Biochemist: The target is the chaperone NapD from Rhodospirillales, or possibly one domain of it: MPRAPEVHISSLVIQHSPDRTEAVREAANAVAGLEWCASENGKAVVTLVTASAAEVVDRIAQLNAVPGVHTTTMVYHHYEPADAIDAA

The starting binder is this nanobody: QWQLVESGGGLVQAGGSLRLSCTASGFTESIFLMGWYRQTAGNEREWVALIARDGTADYADSVKGRFTISRDNAKNTVYLQMNSLKPEDTAVYYCTALRLLGLLGEIDRYWGQGTPVTVSS

In silico complex, binder last:
Amino acid sequence: MPRAPEVHISSLVIQHSPDRTEAVREAANAVAGLEWCASENGKAVVTLVTASAAEVVDRIAQLNAVPGVHTTTMVYHHYEPADAIDAA
Amino acid sequence: QWQLVESGGGLVQAGGSLRLSCTASGFTESIFLMGWYRQTAGNEREWVALIARDGTADYADSVKGRFTISRDNAKNTVYLQMNSLKPEDTAVYYCTALRLLGLLGEIDRYWGQGTPVTVSS
């Protein structure tokens, strides 16, 4: 059966070159479902809302490809509805 | 201190409508997601709808097309318009908010006290 519709909520920490902050912010804000929330000295926190786990992985790959980005780390991940996913 | 204050619950006949609201105070600039869950007796709390700061909304399949979530960022308030209500929508509805904790990326989740909704047949 196809999987039921779902929503994935993530927070990601991006470590990047500090002198690339504005370029990284612009590139990050072009990523679908992403909101730039806070940044300081080469460290940025973003939230990501996606329709699947695969989209989370894809968005992280997009961020990692941005020049000046060193790492993208998922800190928080929650999905809904829990009972609609065959993870039980 | 922070607070989520819910209102709008009550008794309604099947086919009717209700509008729930939830107002957040404190820490509101760090809230990135708000939404609604519901719980019936003897069951786990169930997702209903979530809305991001930019207005992007997602719904559980069981309410899609009947419920609409919206938010007023200036008032730090989220609304749930519930139309075409069915007896199976009877539950305690909980407002929730997700707050981002600084540059570590940690998230706190907050809940309201719940507002009961009863849909009679």
């Amino acid at each position: 059966m196809p999987r039921a519709p779902e929503v994935h909520i993530s927070s990601l920490v991006i470590q990047h070159s500090p002198d690339r902050t504005e370029a990284v912010r612009e590139a990050a804000n072009a990523v679908a479902g992403l909101e730039w929330c806070a940044s300081e000295n080469g460290k940025a926190v973003v939230t990501l809302v996606t329709a699947s786990a695969a989209e989370v992985v894809d968005r992280i790959a997009q961020l990692n490809a941005v020049p000046g980005v060193h790492t993208t780390t998922m800190v928080y991940h929650h999905y809904e509805p829990a009972d609609a996913i065959d993870a039980a | 201190q922070w607070q989520l204050v819910e209102s709008g619950g009550g008794l309604v006949q099947a086919g009717g409508s209700l509008r729930l609201s939830c107002t957040a105070s404190g820490f509101t600039e760090s809230i990135f997601l708000m939404g609604w869950y519901r719980q019936t007796a003897g069951n786990e709390r169930e997702w209903v709808a979530l809305i991001a700061r930019d207005g992007t909304a997602d719904y559980a399949d069981s309410v899609k097309g009947r419920f609409t979530i919206s938010r007023d960022n200036a008032k730090n308030t989220v609304y749930l318009q519930m139309n075409s209500l069915k007896p199976e929508d009877t539950a305690v509805y909980y407002c929730t908010a997700l707050r981002l904790l600084g540059l570590l990326g940690e998230i706190d989740r907050y809940w309201g006290q719940g507002t009961p909704v009863t849909v009679s047949s």

Where do they meet?

Structural biologist: The site lies mostly on the target's β-strands, where nonpolar residues such as Val7, Ile9 and Val45 mix with polar ones such as Ser11 and Thr47 and the acidic Glu35 and Glu80. Every structure and outcome here is computed rather than measured, with each effect judged by how a structure prediction model scores the interface. Numbering runs sequentially along each chain and follows no antibody scheme.

Biochemist: Each round is compared with the parent, the best design so far. What does Glu106Asp do in the binder's CDR3?

Structural biologist: Computed binding goes down. Glu106 only grazes the target's Val75, and the model cannot place the aspartate variant reliably. The mutation keeps the charge and removes a methylene group, but so faint a contact doesn't explain the loss.

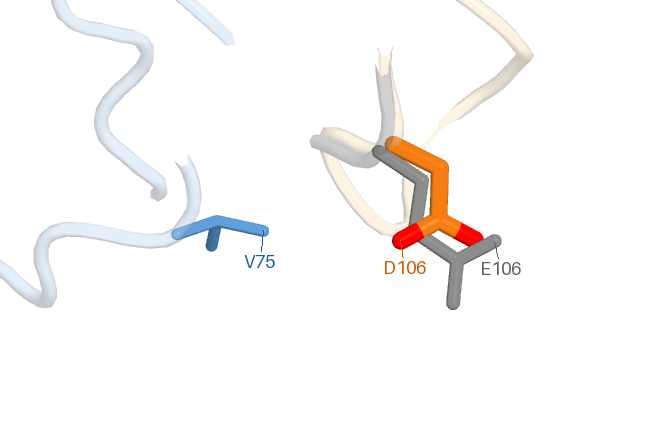
Glu106Asp is shown near the target's Val75, with the old side chain gray, the new one orange and the target blue. In every panel, a dashed line is a polar contact in that particular model; the text follows the consensus of the predictions, so the two can differ.

Biochemist: What about Gly105Gln, next door?

Structural biologist: That variant is far less likely to bind, by the model. Gly105 makes a backbone hydrogen bond to the target's Ser11, whereas glutamine leaves the binding geometry uncertain. Such a close approach may depend on glycine's small size or backbone freedom.

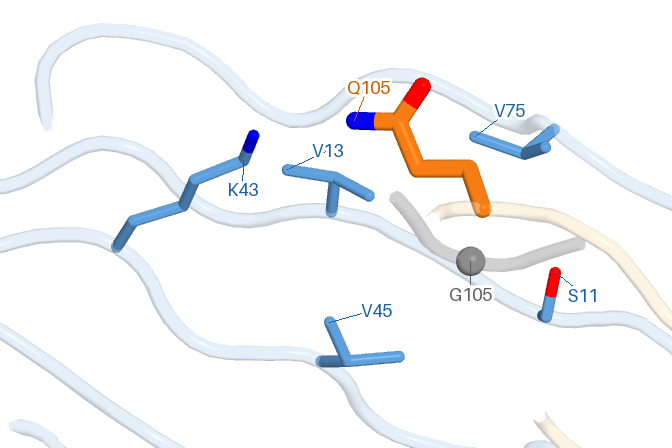
Gly105Gln is laid onto the parent's pose, with the target's Ser11, Val13, Lys43, Val45 and Val75.

Biochemist: And Leu103Gly, in the same loop?

Structural biologist: It is expected to hurt. Leu103 lies against the target's Ala38, Ser39, Glu40, Lys43 and Val45, and also forms a backbone hydrogen bond with Lys43. The variant has no dependable structure to inspect, but glycine presumably gives up the side-chain packing and loosens the loop.

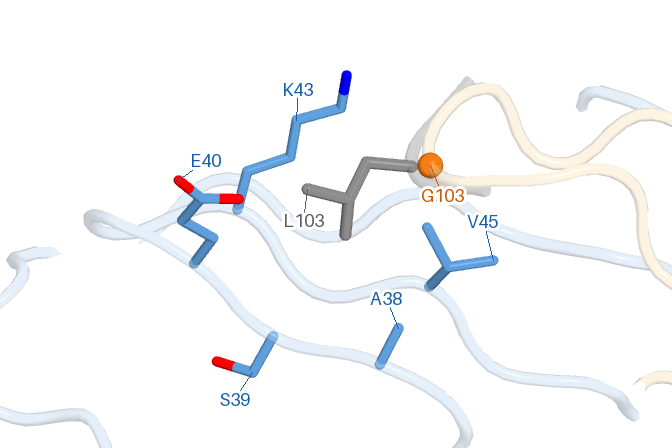
Leu103Gly appears with the target's Ala38, Ser39, Glu40, Lys43 and Val45.

Biochemist: How does Phe32His fare in CDR1?

Structural biologist: It is predicted to destabilize the complex greatly. Phe32 rests on the target's Ile9 and Thr47, and with histidine the model finds no convincing arrangement. A smaller, more polar ring is probably a poor partner for the methyl groups there.

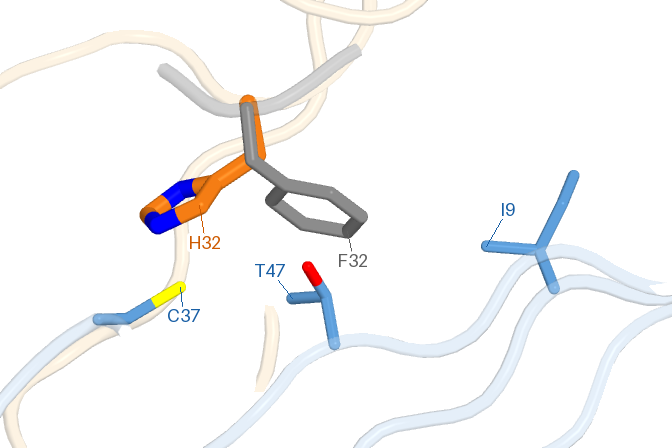
Phe32His is overlaid on the parent's pose beside the target's Ile9, Cys37 and Thr47.

Biochemist: What happens with an aliphatic side chain there, Phe32Leu?

Structural biologist: It is inferior by the score. Again the binder's placement is uncertain. Leucine keeps the nonpolar character, so I infer that covering the target's Ile9 and Thr47 also depends on the breadth and flatness of the phenyl ring.

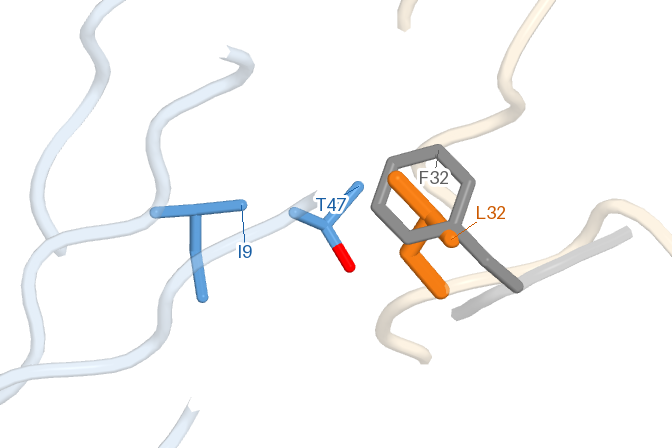
Phe32Leu is drawn with the target's Ile9 and Thr47.

Biochemist: Back in CDR3, what comes of reversing a charge with Glu106Arg?

Structural biologist: Computed binding is about the same, so the starting design remains the parent. Arginine skims the target's Val75 as glutamate does, while the binder's Leu50 loses contact with the target's Ile9. Long side chains of either charge are tolerated and the shorter aspartate is not, which suggests that length matters more than charge here.

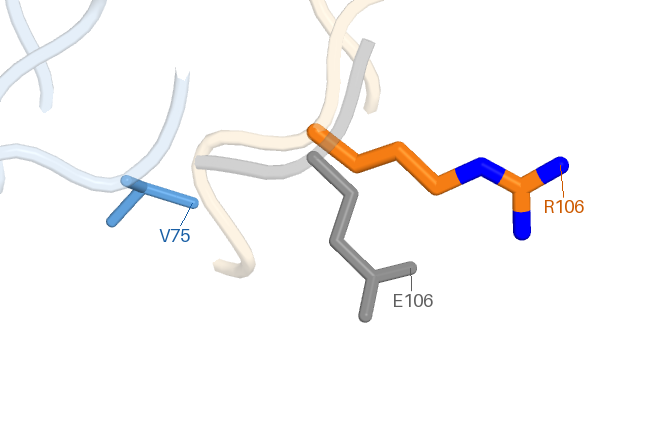
Glu106Arg is shown beside the target's Val75.

Biochemist: What does the model make of Leu98Phe, also in CDR3?

Structural biologist: Computed binding goes up sharply, and this variant becomes the parent. Leu98 touches the target's Ile9; phenylalanine keeps that contact and reaches His78 as well. The larger ring plausibly fills the space between them better, outweighing the loss of contact between the binder's Leu50 and the target's Ile9.

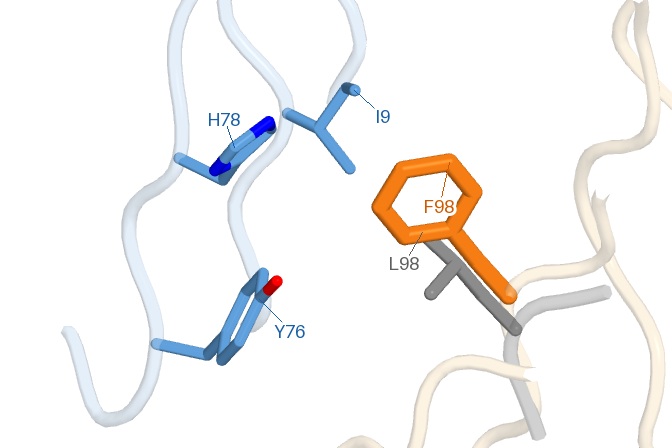
Leu98Phe appears among the target's Ile9, Tyr76 and His78.

Biochemist: With Phe98 in place, what is the effect of Arg109Gln in CDR3?

Structural biologist: The model rates it less likely to bind. In this parent, Arg109 hydrogen-bonds to the target's His78 and forms a salt bridge with Glu80. Glutamine, shorter and neutral, only brushes His78, so reach and positive charge both seem useful. The binder's Asp58 also comes away from the target's Val7.

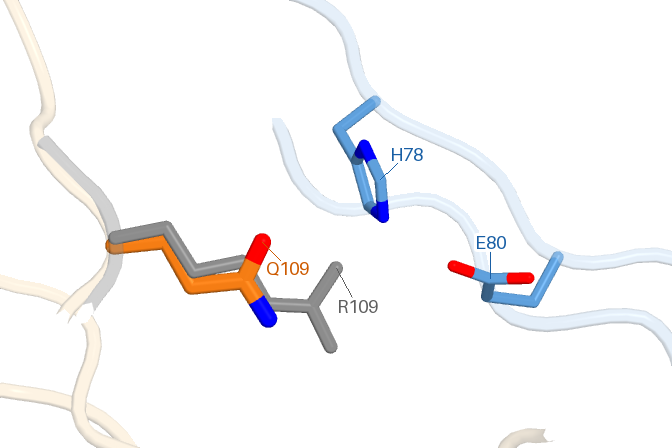
Arg109Gln is drawn with the target's His78 and Glu80.

Biochemist: And mutating that CDR2 aspartate itself, with Asp58Gly?

Structural biologist: That is predicted to destabilize the complex. Asp58 sits against the target's Val7, which glycine hardly reaches. Elsewhere, the binder's Trp47 loses the target's Glu6, Phe98 loses its contact with the target's Ile9, and Arg109 no longer hydrogen-bonds to the target's His78. A side chain at 58 may therefore help seat the whole binder.

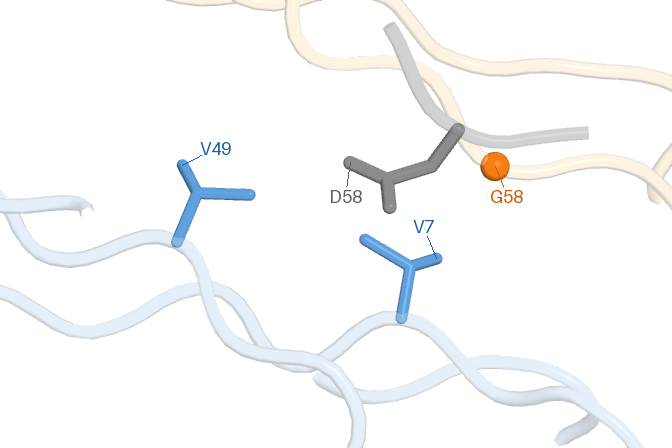
Asp58Gly is shown with the target's Val7 and Val49.

Biochemist: Staying in CDR2, how does Arg53Ser compare?

Structural biologist: Computed binding drops. Arg53 lies along the target's Glu35 and makes a salt bridge with it. Serine still offers that glutamate a hydrogen bond, but a small neutral hydroxyl apparently cannot replace the charge pairing and packing.

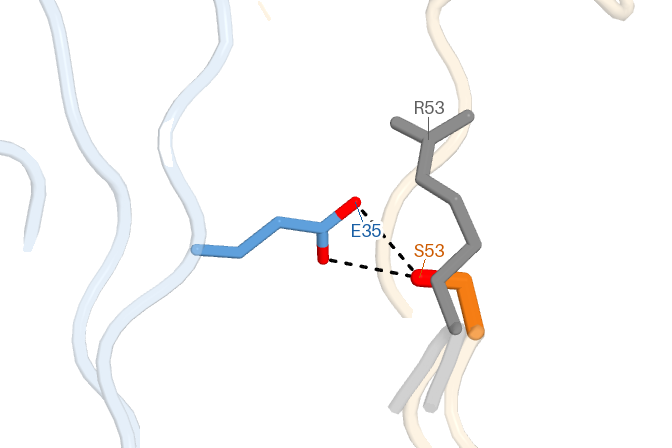
Arg53Ser appears next to the target's Glu35.

Biochemist: What about a larger residue there, Arg53Tyr?

Structural biologist: By the score it is far inferior. The salt bridge disappears, and tyrosine makes only glancing contact with the target's Glu35. Both replacements remove the positive charge, and the rigid ring may also be unable to aim its hydroxyl as serine does.

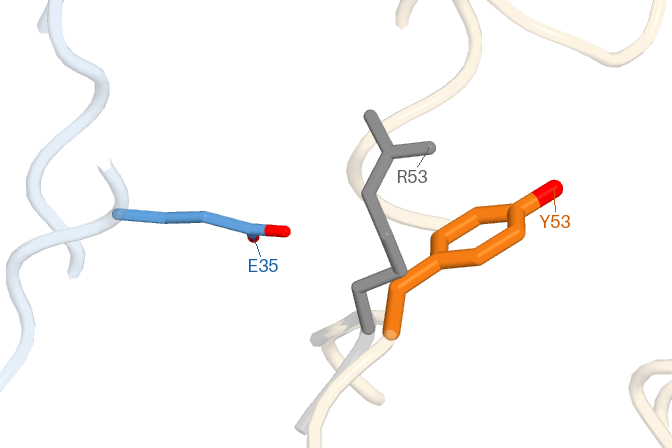
Arg53Tyr is drawn beside the target's Glu35.

Biochemist: How does Gly105Gln behave in CDR3 now that the parent carries Phe98?

Structural biologist: It is again expected to hurt badly. This time glutamine is modelled against the target's Val13, Lys43 and Val45, with a hydrogen bond to Lys43, but the backbone bond to Ser11 is gone. The added side-chain contacts seem a poor trade for that close backbone fit.

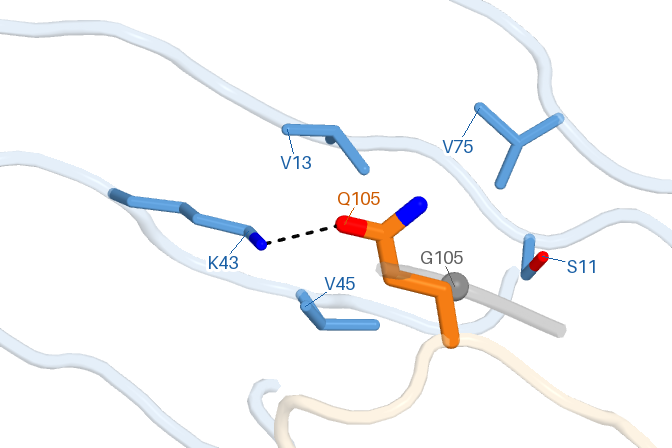
Gly105Gln is shown among the target's Ser11, Val13, Lys43, Val45 and Val75.

Biochemist: And Gly105Trp?

Structural biologist: Computed binding falls steeply. The model gives no trustworthy placement, so the fate of the bond to the target's Ser11 can't be read. With both a flexible polar chain and a bulky aromatic one disfavored, the likely requirement is glycine's compactness or the conformation it allows.

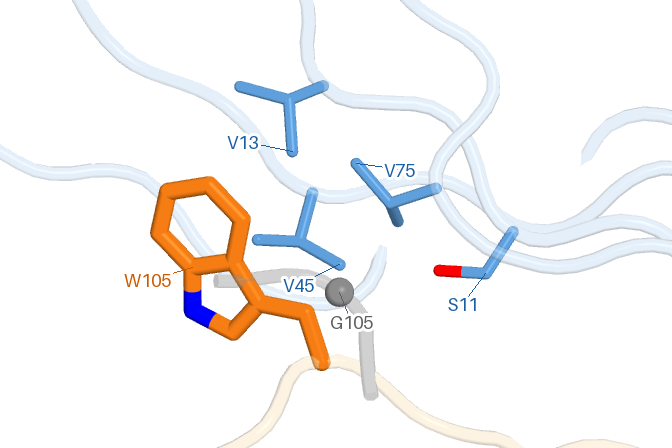
Gly105Trp appears with the target's Ser11, Val13, Val45 and Val75.

Biochemist: Further along CDR3, what does Ile107Val do?

Structural biologist: It is predicted to stabilize the complex, and Val107 joins Phe98 in the parent. Isoleucine contacts the target's Ser11 and Tyr76, while valine keeps only Tyr76. The binder's Phe98 now meets that tyrosine too, so trimming a carbon may let the neighboring side chains settle together more closely.

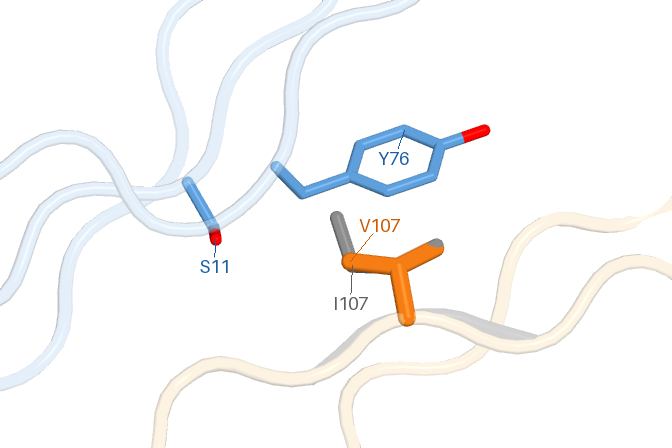
Ile107Val is drawn with the target's Ser11 and Tyr76.

Biochemist: On that parent, what is the result of Phe32Tyr in CDR1?

Structural biologist: The design is much less likely to bind, by the model. Phenylalanine covers the target's Ile9 and Thr47, whereas the tyrosine variant cannot be positioned with confidence. Its hydroxyl may be crowded or buried without a partner. Together with histidine and leucine, this points to a spot selective for both shape and nonpolar character.

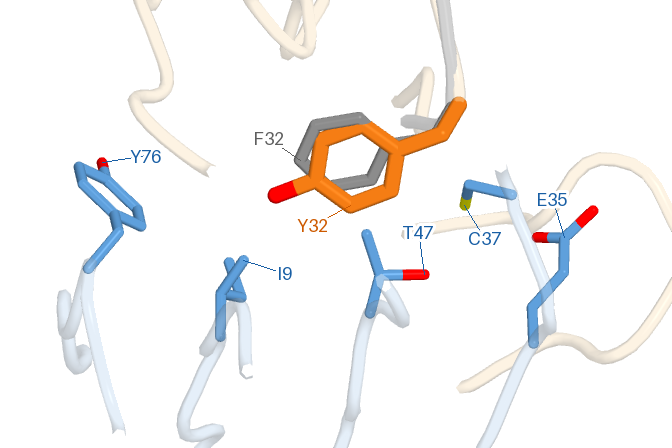
Phe32Tyr is shown with the target's Ile9, Glu35, Cys37, Thr47 and Tyr76.

Biochemist: What about tyrosine in CDR2, with Asp58Tyr?

Structural biologist: It is superior by the score and is carried forward. Where aspartate meets the target's Val7, tyrosine extends across Val7, Val49, Thr50 and Ala51 and hydrogen-bonds to the backbone of Val49. The binder's Phe32 and Leu33 also gain contact with that valine. Given the result with glycine, this position appears to reward surface coverage, and here the hydroxyl can find a partner.

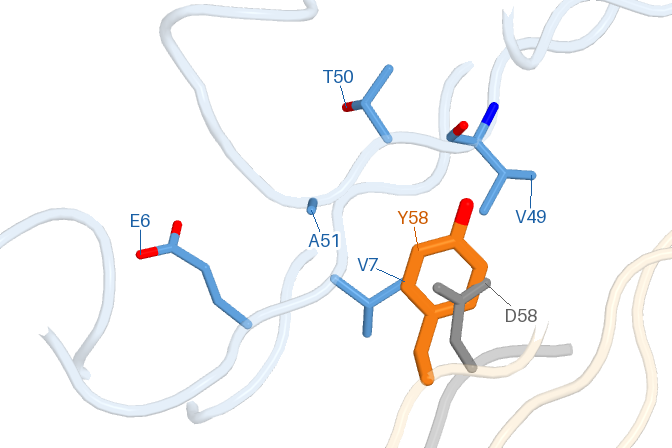
Asp58Tyr appears with the target's Glu6, Val7, Val49, Thr50 and Ala51.

Biochemist: Which design is best overall?

Structural biologist: It is Asp58Tyr + Leu98Phe + Ile107Val, which has a confidently predicted interface and computed binding far above the start. Its sequence is: QWQLVESGGGLVQAGGSLRLSCTASGFTESIFLMGWYRQTAGNEREWVALIARDGTAYYADSVKGRFTISRDNAKNTVYLQMNSLKPEDTAVYYCTAFRLLGLLGEVDRYWGQGTPVTVSS

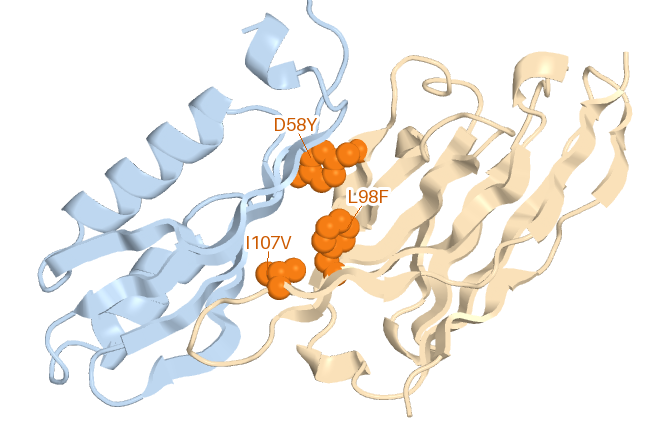
The whole final complex is shown with the target pale blue, the binder pale orange and the side chains from Asp58Tyr + Leu98Phe + Ile107Val as orange spheres.

Biochemist: So what does this target want from a binder?

Structural biologist: The predictions favor well-fitted aromatic rings over its strands: Phe32 on the target's Ile9, Thr47 and Val49, Phe98 on its Ile9, Tyr76 and His78, and Tyr58 on its Val7 and Val49 through Ala51. In CDR3, they also favor leucine's packing at 103, the compact valine at 107, and glycine at 105 for the backbone bond to the target's Ser11.

Among the polar positions, arginine is preferred at 53, opposite the target's Glu35, and at 109, where the final design retains the hydrogen bond to the target's His78 but not the salt bridge. The binder's framework residues Tyr37 and Trp47 both contact the target's Glu80, though no round tests them.

By the model, the things to avoid are a large side chain at 105, a polar ring or leucine at 32, neutral replacements for either arginine, glycine at 58 or 103, and aspartate at 106. Extra bulk is favored where it appears to extend the packing without disturbing the backbone's fit to the target.